# A minibinder against a Puniceispirillum acetyltransferase

The target is a GCN5-related N-acetyltransferase from Puniceispirillum: MTEITTKRLILRQATSRDKSTLVREIGAWDVARWLTRVPYPYTEHHADEFLHIIKDQPFNINIFRQHKLIGGVVLTTDADTQSYELGYWLGASHWGHGYATEAARAFLDIVQKTLDATYIKASYITGNEASAHVLNKLGFQETGTEETYCLPRKKMVTCVTLRLATNI

The starting design is a 68-residue minibinder: GEVLVKRIIVEHGPFTFDFKFYRKGKRYVLKKNGEQIDILTKREYRRIVDVLNKAQKDNLLLQYVSPF

The binder's strands lie against a target helix carrying Glu49, His52 and Ile53, and reach a patch formed by the target's Tyr149, Leu151 and Met156. Its first helix faces the target's acidic Asp78 and Asp80, and its last residue enters a hydrophobic pocket lined by the target's Ile26, Val74 and Trp89.

All structures and outcomes here are computed, and none has been tested by experiment. Each variant mutates the best binder so far, called the reference, and is compared with it.

## The strands and the second helix

The first variant changes glutamine 36 to methionine and tyrosine 64 to lysine. Gln36 hydrogen-bonds to the target's Tyr149, while Tyr64 grazes target Thr77. Predicted binding is far weaker, and the model cannot place the binder reliably. Losing the hydrogen bond may matter, but either mutation could be responsible.

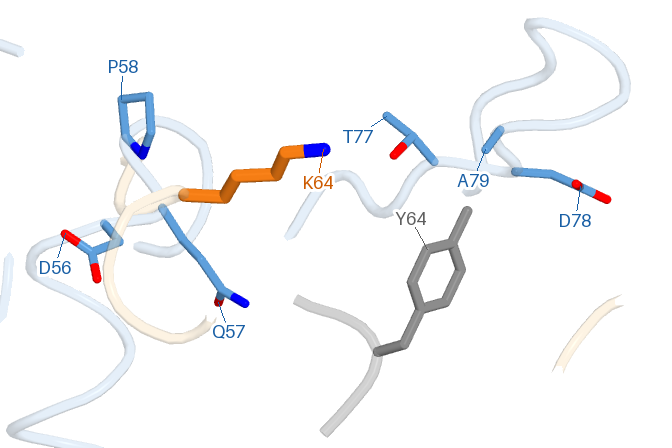
Tyrosine 64 to lysine near target Thr77, with the old side chain gray, the new one orange and target residues blue. In every panel, a dashed line is a polar contact in that particular model; the text counts only contacts that most of the models share.

Next come phenylalanine 17 to threonine, glutamine 36 to tryptophan and isoleucine 39 to tyrosine. Phe17 rests on the target's Glu49 and Ile53, the other two on its Tyr149, and Ile39 also on its Met156. This variant scores far below the reference, with no dependable pose. Threonine may cover too little of the helix, or the new rings may crowd Tyr149.

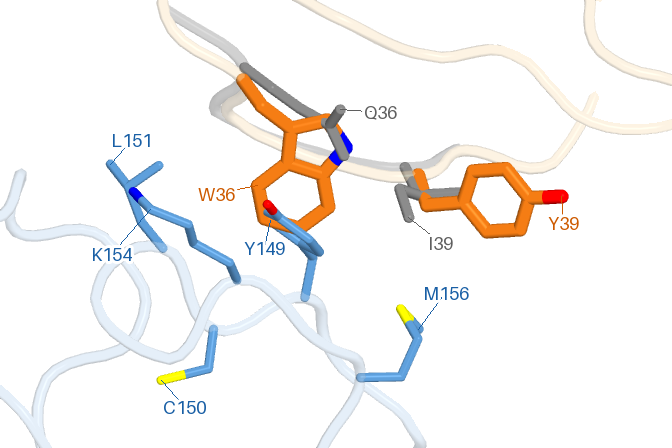
Glutamine 36 to tryptophan and isoleucine 39 to tyrosine beside target Tyr149, Leu151 and Met156.

Leucine 62 to serine is paired with tyrosine 64 to glutamate. Leu62 brushes the target's Ile53 and Gln57, and Tyr64 its Thr77. The modelled interaction gets much weaker, and the placement becomes uncertain. Such light contacts explain little, though removing hydrophobic bulk could unsettle the binder's helix.

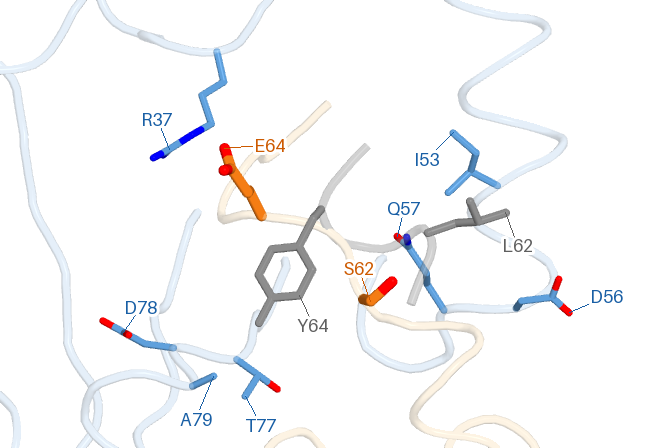
Leucine 62 to serine and tyrosine 64 to glutamate near target Ile53, Gln57 and Thr77.

Another variant takes histidine 12 to tyrosine and asparagine 33 to aspartate. His12 hydrogen-bonds to the target's His52 and Asp56, and Asn33 just reaches its Glu49. By the model, this design is far less likely to bind, and no convincing complex forms. Tyrosine may miss histidine's partners, and aspartate may repel Glu49.

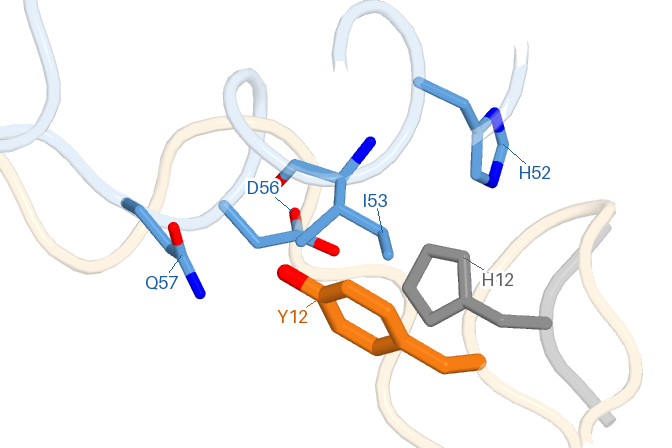
Histidine 12 to tyrosine beside target His52 and Asp56.

## The pocket and the helix face

Phenylalanine 68 to tyrosine is tested alone. The original ring packs against the target's Ile26, Val38, Val74, Tyr88 and Trp89. Predicted binding is much weaker, and the binder loses its defined position. In this setting, the pocket probably cannot accommodate the added hydroxyl, which needs both room and a hydrogen-bond partner.

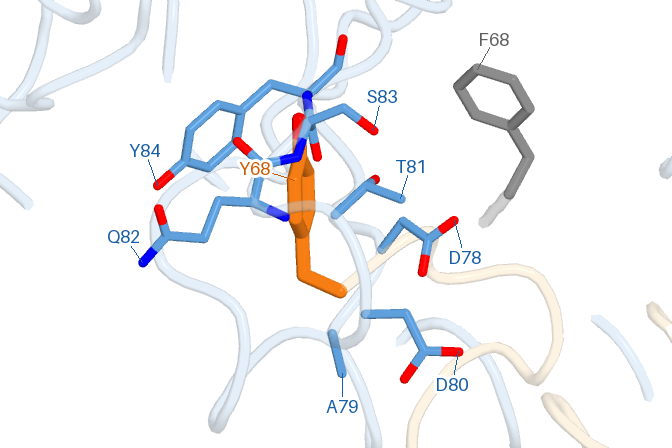
Phenylalanine 68 to tyrosine, drawn with target Asp78 through Tyr84.

Phenylalanine 15 to tyrosine comes with glutamate 35 to lysine and isoleucine 39 to tryptophan. Phe15 lies across the target's His45, Asp48, Glu49 and His52, Glu35 skims its His46 and Leu151, and Ile39 meets its Tyr149 and Met156. The variant scores far below the reference and has no trustworthy pose. Either enlarged side chain may overfill its site.

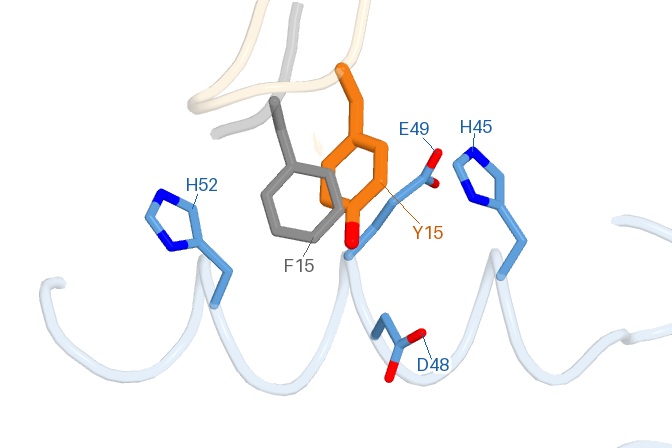
Phenylalanine 15 to tyrosine against target His45, Asp48, Glu49 and His52.

The next pair is asparagine 59 to leucine and valine 65 to isoleucine. Asn59 has no consistent partner, while Val65 touches the target's Ile53. The modelled interaction gets stronger, and both mutations enter the reference. Leu59 stays clear of the target, and Ile65 keeps the Ile53 contact. The binder's His12 and Pro14 gain packing on target Ile53 and His52 respectively, although His12 loses a backbone hydrogen bond. Isoleucine's extra carbon may improve the fit, but its effect is not isolated.

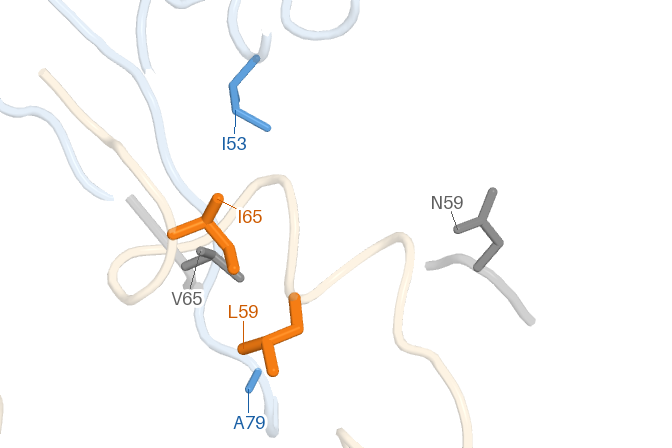
Asparagine 59 to leucine and valine 65 to isoleucine, with target Ala79 and Ile53.

## The acidic loop and the aromatic contacts

One variant combines phenylalanine 15 to leucine, arginine 47 to isoleucine and phenylalanine 68 to lysine. Phe15 covers the target helix, Arg47 forms a salt bridge with target Asp80, and Phe68 fills the pocket. Predicted binding is far weaker, with no settled arrangement. Burying lysine's charge is probably costly, though the other losses could contribute.

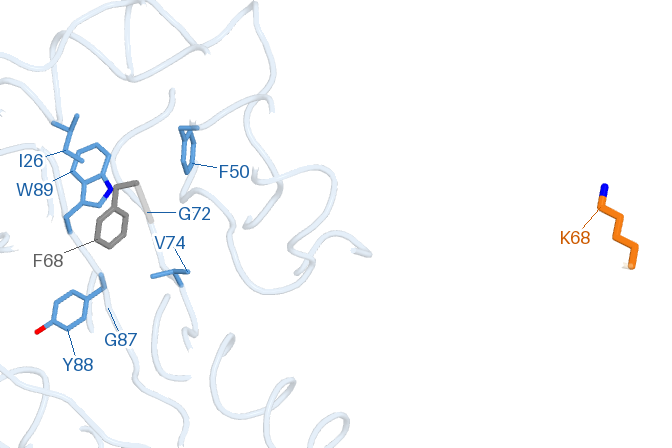
Phenylalanine 68 to lysine among target Ile26, Val74, Tyr88 and Trp89.

Arginine 47 to glutamine is tried with leucine 59 to glutamine and tyrosine 64 to phenylalanine. Arg47 pairs with the target's Asp80, Leu59 has no regular contact, and Tyr64 now leans on target Arg37. This variant scores below the reference. Gln47 only grazes Asp80, and Gln59 the target's Asp56 and Gln57. Phe64 packs on target Thr77 and Asp78 and makes a backbone hydrogen bond to Arg37. The lost salt bridge may outweigh these gains.

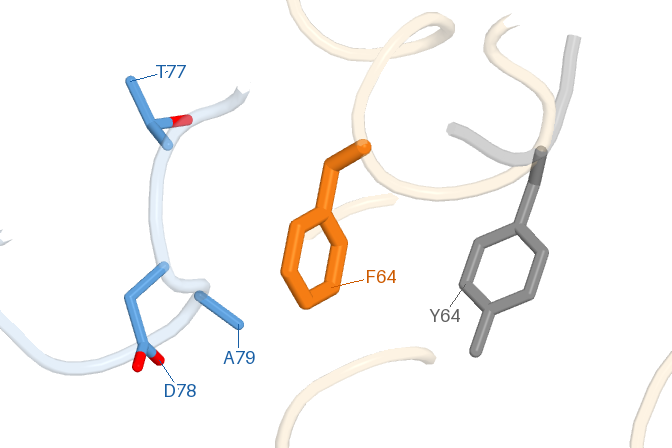
Tyrosine 64 to phenylalanine beside target Thr77, Asp78 and Ala79.

Asparagine 33 to tyrosine and leucine 61 to methionine alter residues without lasting target contacts. The design is much less likely to bind, by the model, which finds no clear docking. The contacts do not explain this.

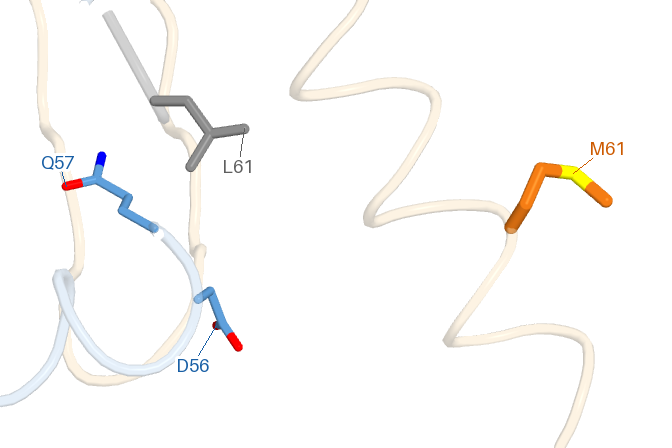
Leucine 61 to methionine near target Asp56 and Gln57.

Phenylalanine 15 to aspartate, on its own, replaces the ring spanning the target's His45, Asp48, Glu49 and His52. The modelled interaction gets far weaker, leaving the pose unresolved. Aspartate probably both forfeits the broad packing and repels the two acidic neighbours.

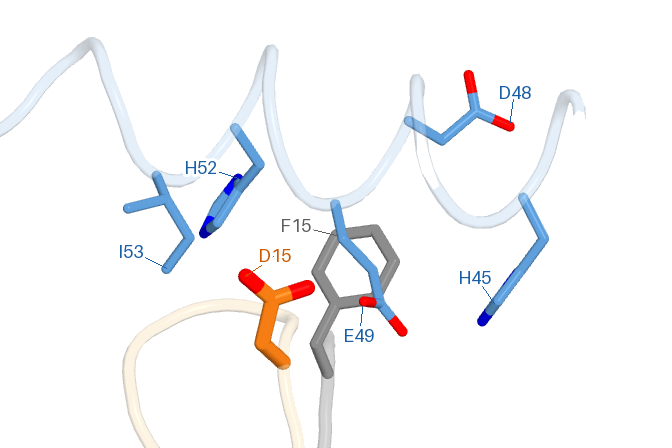
Phenylalanine 15 to aspartate facing target His45, Asp48, Glu49 and His52.

## The binder's tail

Isoleucine 48 to asparagine accompanies serine 66 to methionine and phenylalanine 68 to tyrosine. Ile48 makes no steady target contact, Ser66 touches target Phe50, and Phe68 occupies the pocket. The result scores far below the reference, without a credible pose. The hydroxyl may again fit poorly, and methionine may crowd the entrance.

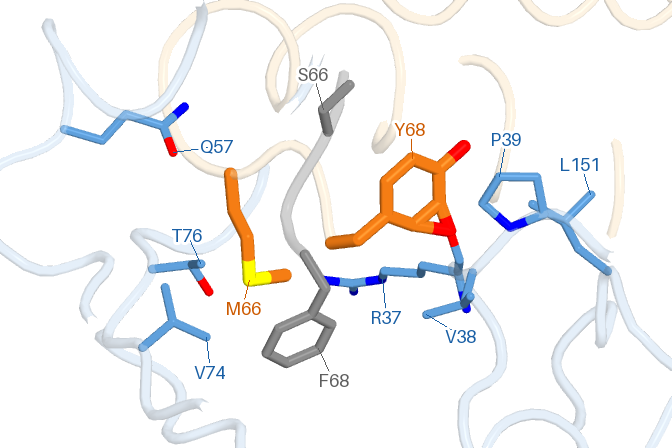
Serine 66 to methionine and phenylalanine 68 to tyrosine, with target Arg37, Val38, Gln57 and Val74.

Leucine 59 to asparagine, a reversion, joins proline 67 to glycine and phenylalanine 68 to tyrosine. Leu59 is free of the target, Pro67's backbone hydrogen-bonds to target Asn60, and Phe68 sits in the pocket. Predicted binding is stronger, and all three mutations are kept.

Tyr68 packs against the target's Ile26, Gly72, Val73, Val74, Gly87 and Trp89. It also hydrogen-bonds to Trp89 and pairs its backbone with those of target Thr36 and Arg37. Gly67 and Asn59 touch the target only lightly, while the binder's Ser66 gains a hydrogen bond to target Gln57. Both earlier Tyr68 variants had proline at 67, so flexible glycine may be what lets tyrosine settle, though no variant tests that mutation alone.

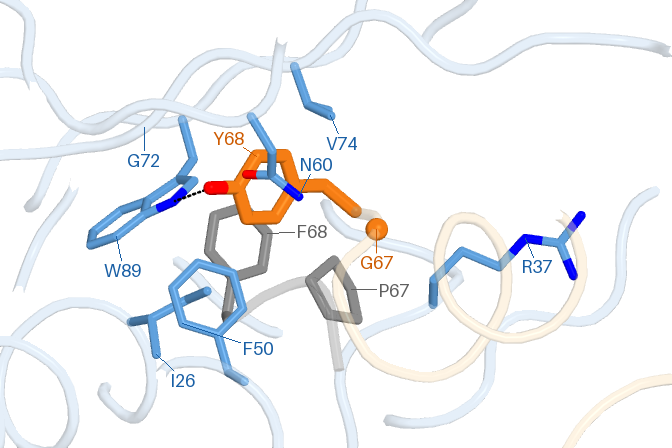
Proline 67 to glycine and phenylalanine 68 to tyrosine near target Ile26, Arg37, Val74 and Trp89.

## The strand contacts and the region between the helices

Glutamine 36 to glutamate is combined with glutamine 56 to histidine. Gln36 packs on the target's Tyr149, and Gln56 has no persistent partner. Predicted binding is essentially unchanged, so the reference stays. Glu36 barely reaches target Tyr149 and Leu151, and His56 remains unengaged. Elsewhere, the binder's Glu35 gains a hydrogen bond to target His46 while some packing is lost, and these shifts may cancel.

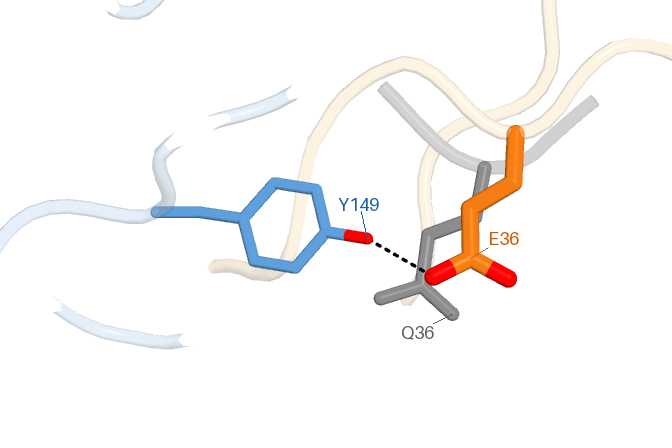
Glutamine 36 to glutamate beside target Tyr149.

Phenylalanine 15 to asparagine comes with asparagine 59 to arginine. Phe15 covers the target helix, and Asn59 brushes target Thr77 and Ala79. The model rates this design far less likely to bind and cannot position it with confidence. Asparagine is neutral, so the missing ring may matter even without charge repulsion, though Arg59 could share the blame.

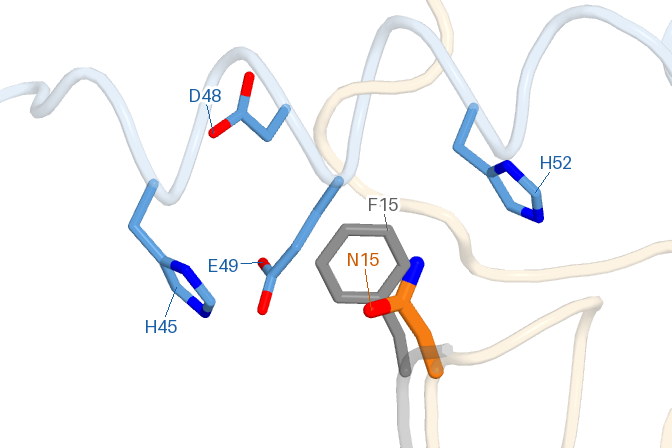
Phenylalanine 15 to asparagine against target His45, Asp48, Glu49 and His52.

Leucine 52 to proline changes a loop residue between the binder's helices that has no stable target contact. The modelled interaction gets much stronger, and the mutation is kept. Pro52 also stays off the target, but the following helix engages it. The binder's Gln56 hydrogen-bonds to the backbone of target Ala79, Asn59 hydrogen-bonds to target Thr77, and Leu60 packs on target Asp78. Arg47 lets go of target Asp80, and His12 loses its hydrogen bond to target His52. Proline probably stiffens the loop and steers the helix into place.

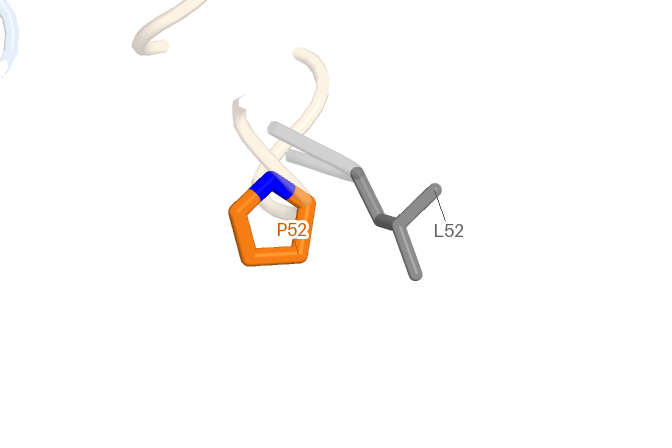
Leucine 52 to proline, with no target residue close enough to draw.

This is the best design overall. It scores far above the start, with a confidently predicted interface, and carries Pro52, Ile65, Gly67 and Tyr68: GEVLVKRIIVEHGPFTFDFKFYRKGKRYVLKKNGEQIDILTKREYRRIVDVPNKAQKDNLLLQYISGY

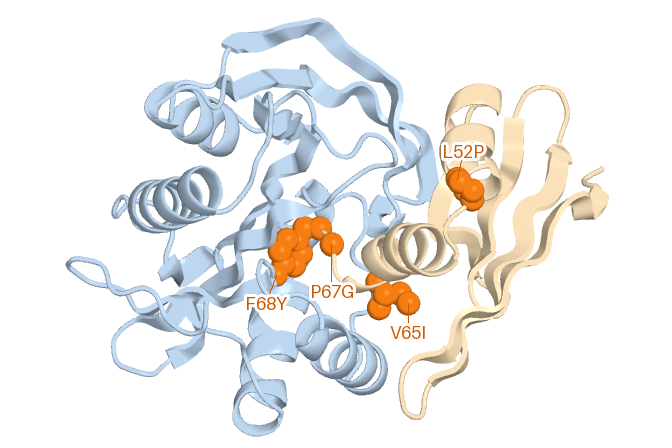
The final complex, with the target pale blue, the binder pale orange and side chains that differ from the start as orange spheres.

## What the target wants

The predictions favor an aromatic residue at binder position 68 in the target's Trp89 pocket: phenylalanine when proline precedes it, or tyrosine accompanied by glycine at 67. Along the target helix they favor phenylalanine at 15, where every variant with a replacement fares badly. The best design supports it with Phe17, Leu62 and Ile65 on target Ile53, His12 hydrogen-bonding to target Asp56, and Lys32 pairing with target Glu49.

At the target's acidic loop, the model favors proline at binder position 52, with polar side chains at 56, 59 and 63 supplying hydrogen bonds and Arg47 pairing with target Asp78. Moderately sized residues at binder positions 36, 37 and 39 cover the Tyr149 patch.

The predictions argue against aspartate at 15 and tyrosine at 68 directly after proline. Lysine at 68, large rings at 36 or 39, and loss of the positive charge at 47 also look unfavorable, although each appears only alongside other mutations.